Side-chain preferences of a nanobody against a DUF3577 domain-containing protein

The site on this DUF3577 domain-containing protein posed a mixed chemical problem. Its strands and loops placed aromatic rings among charged side chains, amides and exposed backbone, so a binder had to cover nonpolar surface while satisfying the polar groups beside it.

Target sequence: MTNLTNNTVTKQFFDLHTTGIGYLNRIREVKVKNGKPYLSCTIAALRGNCQNAEYTYINCNVTGEKAKSLVEKCIEANKANKKILISFCVGDIYAETFTYSTGVKKGNVGINLKARLLKISSIKIDGELKYSDKIEHLENQSEPQHDEELSNVA

Starting nanobody: QVQLQESGGGSVQAGGSLTLSCAASGYVNDILEMGWFRQAPGKENEGVAAIDVLGGSTTYADSVKGRFTISRDNAKDTVYLRMNSLKPEDTAIYYCASYDNYDGETYEYDYWGQGTQVTVSS

This is the structural model for those sequences.
């Protein structure tokens, strides 16, 4: 007998979430056999001391609908080599292994972190704030013609 | 998408020093790692050193540890290979390469420079 009490009506997914701040790079469309492409990117997530920051790379499929729109609008900034700093929430982070095929680490096993990019709550491009879910919320409560260019983060 | 240009090669006596440079252009913010390779006449291409672009972590071939240093200038998108205590067996064409693709199960460098000759005489 399936234990239905563990699968509540209001929740269809577990909340294995990771949040942070990182640089958004490698924005690309990935084609699949079914002709249903998906949007992918890499987040260089900042960790440790701000004076001596370290990075954790997370390879993401962009799955949130708002996040998809925001990432797509960053493509031009990425092509222009601008620094795109985001506040993010990723889901279902997991590790895959790979084998180095060339170079000084050839034959060694490495770790590739993967996740689903669920939400972007802010975007700075070259230090300038271009999107914030707090500011968008406030702008959407104001007069319609004051709609900020939140959809144009590039 | 990424273009790499090496410089700094030349001839030097054994025990001497050289510094190679590799300037990256194009979509440089997508680069995750840069490395140096070399190919001596009649030999296979071998990895020499690598640097993680954002984190700065470095790795070296055993044959060059303690003699070669890889470093990166964040402001110029340029990687350096400082080669000290050079030996005749270091004679090779040195290539810069970059990796910007973590897709798939293999870790292969995507872009390569044209190479710069280093010759170390006895």
């Amino acid at each position: 007998m399936t234990n239905l009490t563990n699968n509540t009506v209001t929740k269809q997914f577990f909340d294995l979430h990771t949040t942070g701040i990182g640089y958004l790079n490698r924005i690309r469309e990935v084609k699949v056999k079914n002709g249903k492409p998906y949007l992918s990117c890499t987040i260089a997530a900042l960790r440790g001391n701000c004076q001596n920051a370290e990075y954790t790379y997370i390879n993401c499929n962009v799955t949130g609908e708002k996040a998809k729109s925001l990432v797509e609008k960053c493509i031009e900034a990425n092509k222009a080599n601008k620094k795109i700093l985001i506040s993010f929430c990723v889901g279902d982070i997991y590790a895959e292994t790979f084998t180095y095929s060339t170079g000084v680490k050839k034959g060694n096993v490495g770790i590739n972190l993967k996740a689903r990019l669920l939400k972007i709550s802010s975007i700075k491009i070259d230090g300038e704030l271009k999107y914030s879910d707090k500011i968008e919320h406030l702008e959407n409560q104001s007069e319609p013609q004051h709609d900020e260019e939140l959809s144009n983060v590039a | 998408q990424v273009q790499l240009q090496e410089s700094g090669g030349g001839s030097v006596q054994a025990g001497g020093s050289l510094t190679l440079s590799c300037a990256a252009s194009g979509y440089v913010n997508d680069i995750l790692e840069m490395g140096w390779f070399r190919q001596a006449p009649g030999k296979e291409n071998e990895g020499v050193a690598a640097i993680d672009v954002l984190g700065g972590s470095t790795t070296y071939a055993d044959s060059v540890k303690g003699r070669f240093t890889i470093s990166r200038d964040n402001a110029k998108d340029t990687v350096y290979l400082r080669m000290n205590s050079l030996k005749p067996e270091d004679t090779a064409i040195y290539y810069c390469a970059s990796y910007d693709n973590y897709d798939g199960e293999t870790y292969e460098y995507d872009y390569w420079g044209q190479g710069t000759q280093v010759t170390v005489s006895s």

All structures and effects on binding were computed, not measured, and reflect how a structure prediction model judged the interface. Each round mutated the template, meaning the best design so far. Mutated positions always belong to the binder.

Round 1 changed V to T at position 28 in CDR1, where valine lay against target N81 and hydrogen-bonded to it through the backbone. For binding to the target, the mutation was predicted to be detrimental. Threonine kept the bond but not the packing, and binder L32 lost contact with target R26. A nonpolar group probably suited this spot better than a hydroxyl.

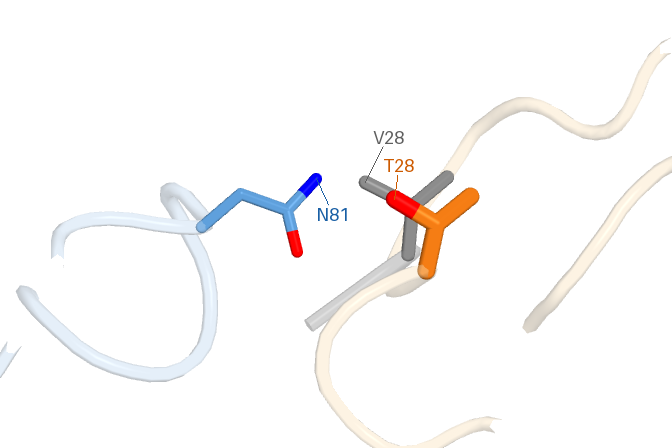
V to T at position 28 beside target N81, with the old side chain gray, the new one orange and target residues blue. Each close-up shows one of several predicted models, with close polar atoms joined by dashes; a bond that most other predictions lack is treated as absent in the text.

Round 2 changed N to L at position 29, whose amide rested on target N81 and hydrogen-bonded to the backbone of target N81 and K82. The variant was flagged as probably far looser than the template. Leucine could not be placed reliably, but its side chain cannot form hydrogen bonds, which may explain the large penalty.

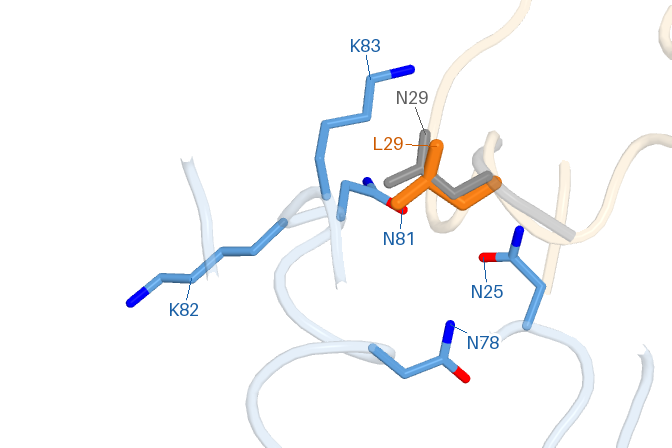
N to L at position 29, laid onto the earlier pose, near target N81 and K82.

Round 3 changed G to Y at position 55 in CDR2, where glycine only grazed target Y55 and Y57. The model suggested a looser binder. The new ring lay against both target tyrosines and hydrogen-bonded to the backbone of target Y55, so the contacts did not explain the decline.

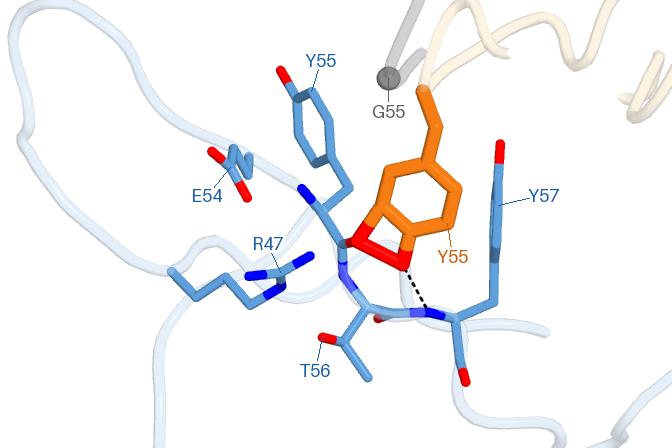
G to Y at position 55 near target E54, Y55 and Y57.

Round 4 changed Y to V at position 107 in CDR3. Tyrosine had covered target F98 and Y100 while its backbone paired with target T99 and S101. The mutation was computed to benefit binding and entered the template. Valine retained the pairing and the contact with target F98, while binder E33, Y99 and Y102 gained packing against target K105, Y100 and N112, respectively. A compact, β-branched residue plausibly favored the extended backbone that such pairing requires.

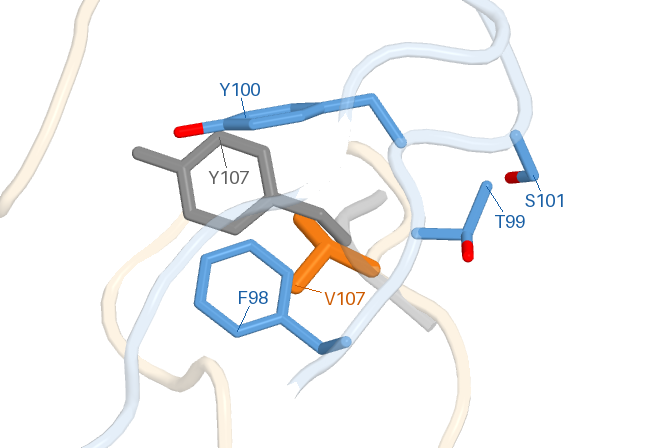
Y to V at position 107 beside target F98, T99, Y100 and S101.

Round 5 combined G to Q at position 55 with S to R at position 57. Neither old residue contacted the target consistently in this template. The pair was predicted to bind more tightly and was carried forward. Glutamine only brushed target E54 and Y55, and arginine found no stable partner, so the contacts neither explained the gain nor assigned it to one mutation.

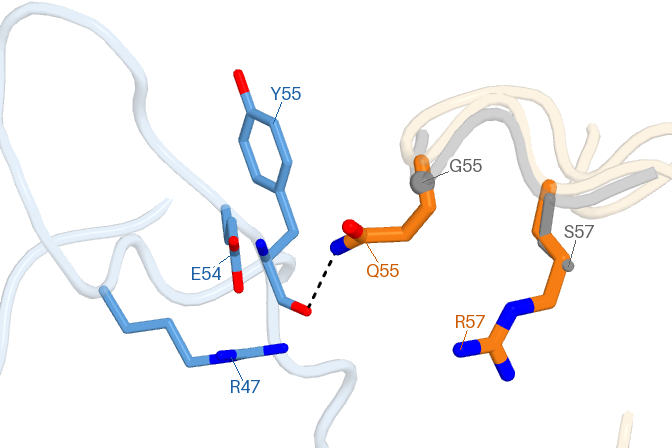
G to Q at position 55 and S to R at position 57 near target R47, E54 and Y55.

Round 6 changed L to I at position 32, L to R at position 54 and E to D at position 108. Both leucines had touched target Y57, the second also target Y55, while the glutamate skimmed target S101. The set was expected to make a tighter binder and became the template. Isoleucine stayed on target Y57, aspartate hydrogen-bonded to target T102, and arginine spread across target Y23, A44, Y55 and Y57 while bonding to target N25. Arginine can lie along aromatic rings and still donate hydrogen bonds, but this round could not credit any single mutation.

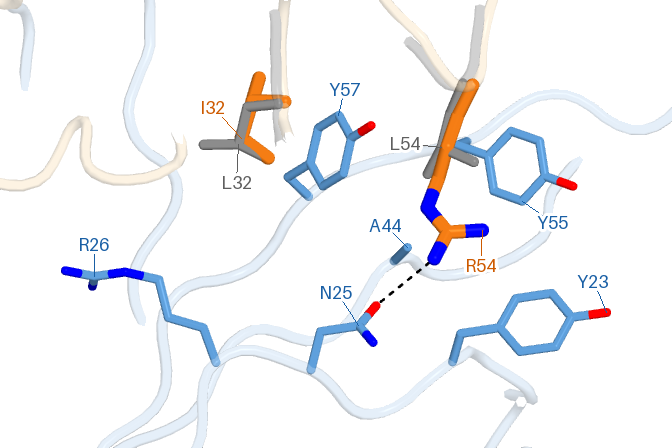
L to R at position 54 and L to I at position 32 near target Y23, N25, A44, Y55 and Y57.

Round 7 changed D to S at position 100, where aspartate held target R26 through a salt bridge, packing and a backbone hydrogen bond. The predicted effect on binding was neutral. Serine hardly reached that arginine, but binder D103 formed salt bridges with target R26 and R28, possibly compensating. The template was retained.

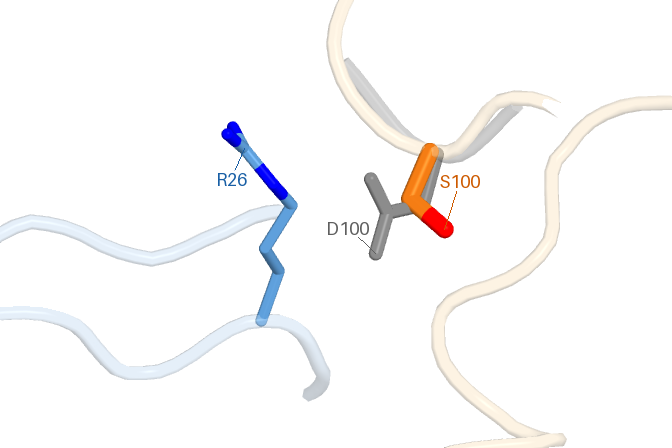
D to S at position 100 beside target R26.

Round 8 changed Y to L at position 99, D to S at position 100 and D to E at position 108. The old residues had, respectively, grazed target Y100, paired with target R26 and hydrogen-bonded to target T102. Modelled binding was probably indistinguishable from that of the template, which was kept. The replacements made only faint contacts, while binder E33 gained packing and a hydrogen bond with target Y100. The lost interactions appeared dispensable or replaceable.

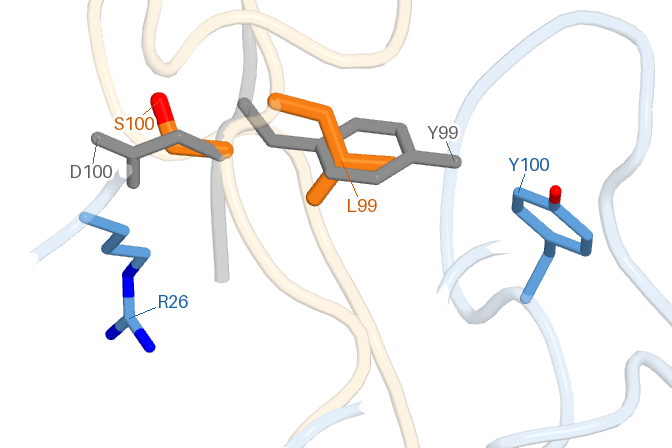
D to S at position 100 and Y to L at position 99 near target R26 and Y100.

Round 9 changed Y to V at position 99, which lightly touched target Y100, and N to Q at position 101, which leaned on target R26. The binder was predicted to be neither tighter nor looser, and the template stood. Valine had no lasting contact, whereas glutamine hydrogen-bonded to target R26 and reached target N59. Binder Y102 lost its packing against target N59 and N112, so gains and losses may have cancelled.

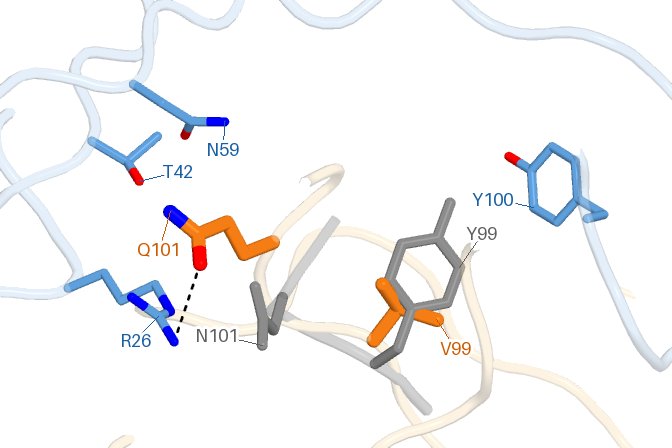
N to Q at position 101 and Y to V at position 99 near target R26, N59 and Y100.

Round 10 changed D to Q at position 100, the salt-bridge partner of target R26. The mutation was computed to be detrimental to binding. Glutamine kept only the backbone hydrogen bond. Because serine had been tolerated, lost charge alone was an unlikely cause, and the longer side chain may have fitted poorly.

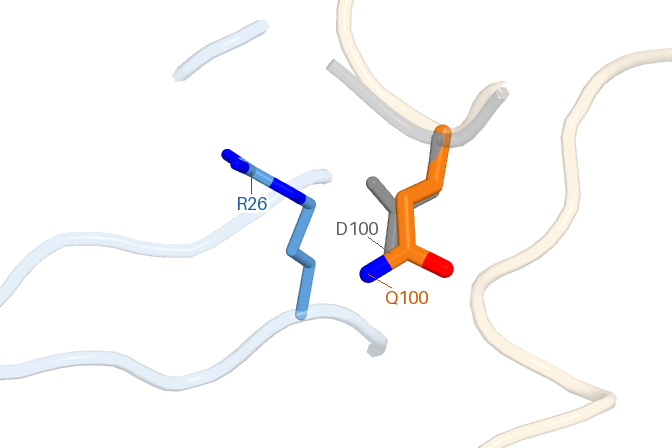
D to Q at position 100 beside target R26.

Round 11 changed V to I at position 107, where valine now touched target F98 and Y100 and paired with the target backbone. Predicted binding was much the same, and valine stayed. Isoleucine preserved the pairing and the contact with target F98, though not Y100, consistent with either β-branched residue serving here.

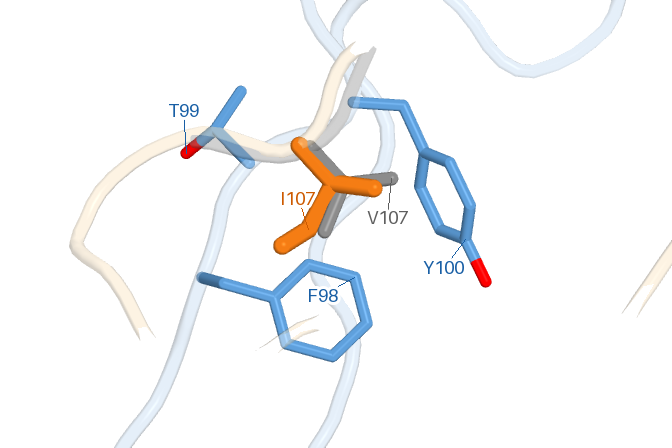
V to I at position 107 beside target F98, T99 and Y100.

Round 12 changed D to E at position 30, R to S at position 57 and D to T at position 100. Binder D30 had nestled against target N25 and R26, hydrogen-bonding to the latter's backbone and to target N78. Binder R57 had sat near the like-charged target R47, and binder D100 had paired with target R26. The model indicated a far looser binder. Glutamate lost the side-chain hydrogen bonds, serine made no regular contact and threonine lacked the salt bridge. Binder N29 also lost bonds to target N25 and K82. Disruption of CDR1 by the longer acid was plausible, although that mutation was not isolated.

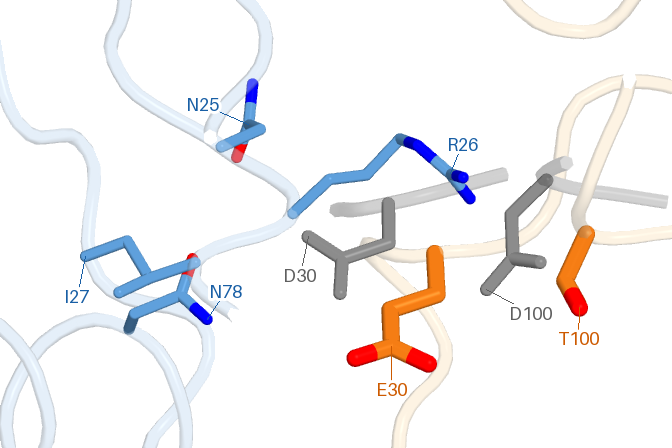
D to E at position 30 and D to T at position 100 near target N25, R26 and N78.

Round 13 changed I to L at position 32 and Q to G at position 55. Isoleucine had touched target Y57, while glutamine in this template lay against target E54 and bonded to the backbone of target Y55. The pair was predicted to harm binding. Leucine still met target Y57, but glycine only skimmed target Y55. Losing the glutamine contacts may have mattered, though the altered shape at position 32 could also have contributed.

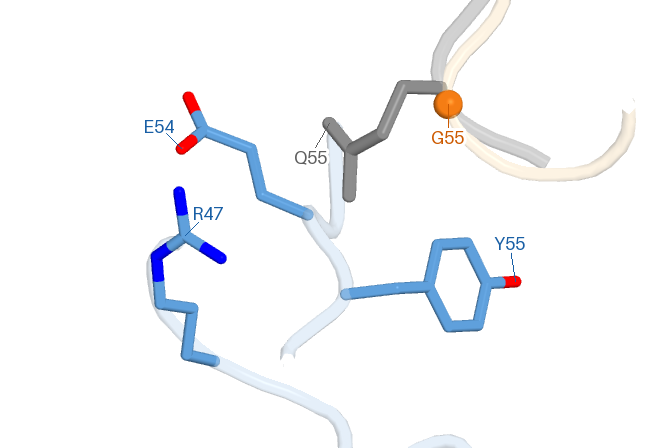
Q to G at position 55 near target R47, E54 and Y55.

Round 14 changed R to L at position 54, where arginine spanned target Y23, A44, Y55 and Y57 and bonded to target N25. The variant was flagged as probably indistinguishable from the template, which was kept. Leucine touched only target Y55 and Y57, suggesting that the extra reach of arginine added little.

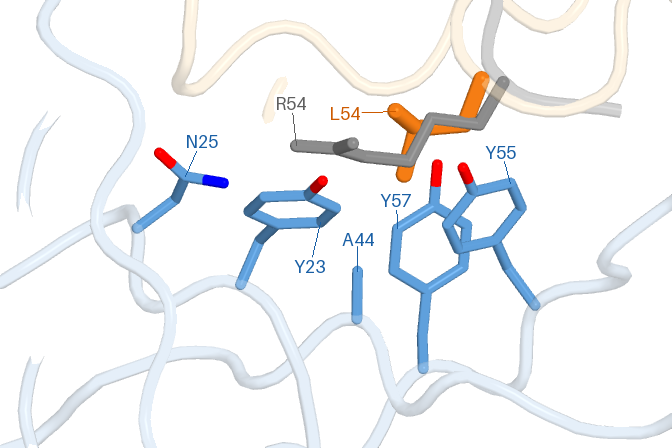
R to L at position 54 near target Y23, N25, A44, Y55 and Y57.

Round 15 changed N to S at position 101, G to I at position 104 and Y to W at position 109. Asparagine had rested on target R26, glycine had grazed target T97, F98 and N112, and tyrosine had brushed target T102. The set was expected to make a looser binder. Serine touched and hydrogen-bonded to target R26, but the larger residues made only marginal contacts. Binder Y102 lost its packing with target N59, and binder D103 its bond to target N112. Added bulk or the loss of a flexible glycine may have shifted CDR3.

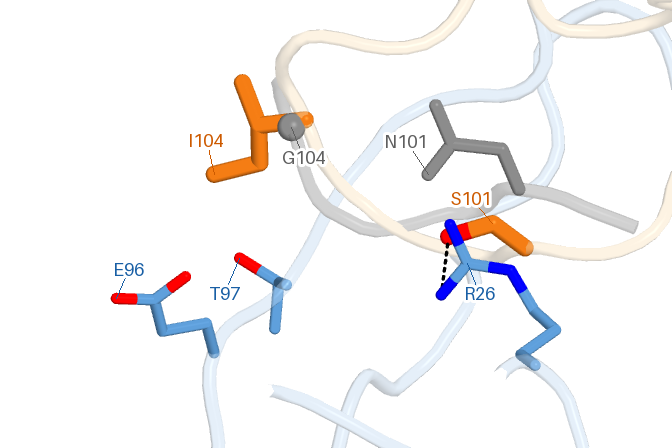
N to S at position 101 and G to I at position 104 near target R26, E96 and T97.

Round 16 changed D to E at position 108, where aspartate hydrogen-bonded to target T102. The computed effect on binding was neutral, and aspartate stayed. Glutamate lost the bond and only grazed target S101, implying, as in round 8, that this bond contributed little.

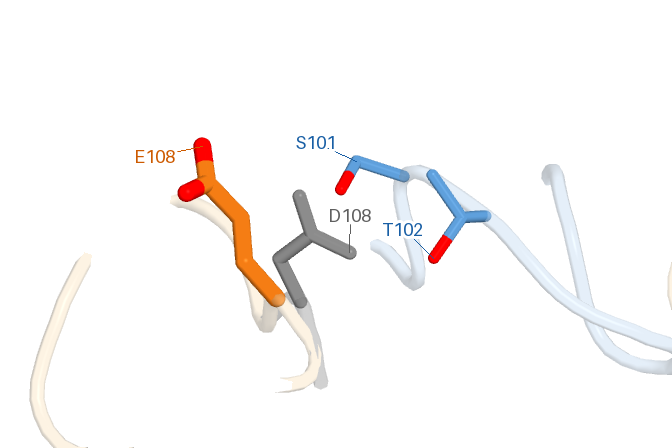
D to E at position 108 near target S101 and T102.

The best design was the template from round 6, carrying binder I32, R54, Q55, R57, V107 and D108. It was predicted to bind far better than the starting nanobody, and its interface was modelled with confidence.

Final sequence: QVQLQESGGGSVQAGGSLTLSCAASGYVNDIIEMGWFRQAPGKENEGVAAIDVRQGRTTYADSVKGRFTISRDNAKDTVYLRMNSLKPEDTAIYYCASYDNYDGETVDYDYWGQGTQVTVSS

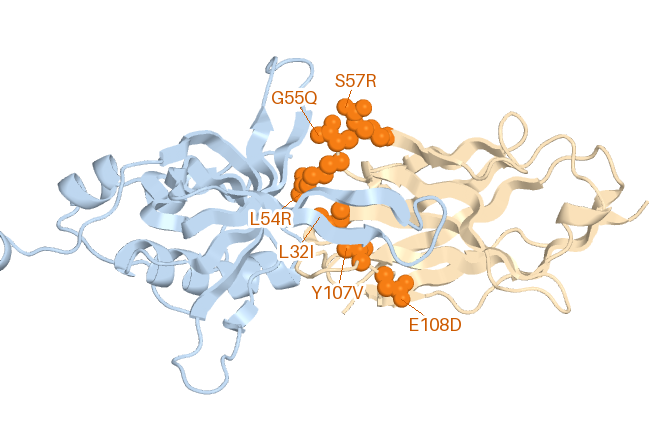
The final complex, with the target pale blue, the binder pale orange and side chains that differ from the start as orange spheres.

Overall, the predictions favored a closely fitted CDR1, with nonpolar valine at position 28, an amide at 29 to bond with the target backbone, and probably a short acid at 30. They also favored a β-branched aliphatic residue at 107, where CDR3 paired with target T99 and S101. The target's Y55 and Y57 surface accepted leucine or arginine at 54, while isoleucine at 32 and glutamine at 55 were preferred as a pair. Position 100 suited a short aspartate or serine, and positions 99 and 108 tolerated the replacements tried. The predictions argued against threonine at 28, leucine at 29, tyrosine at 55, glutamine at 100 and, less certainly, a longer acid at 30 or added bulk at 104 and 109.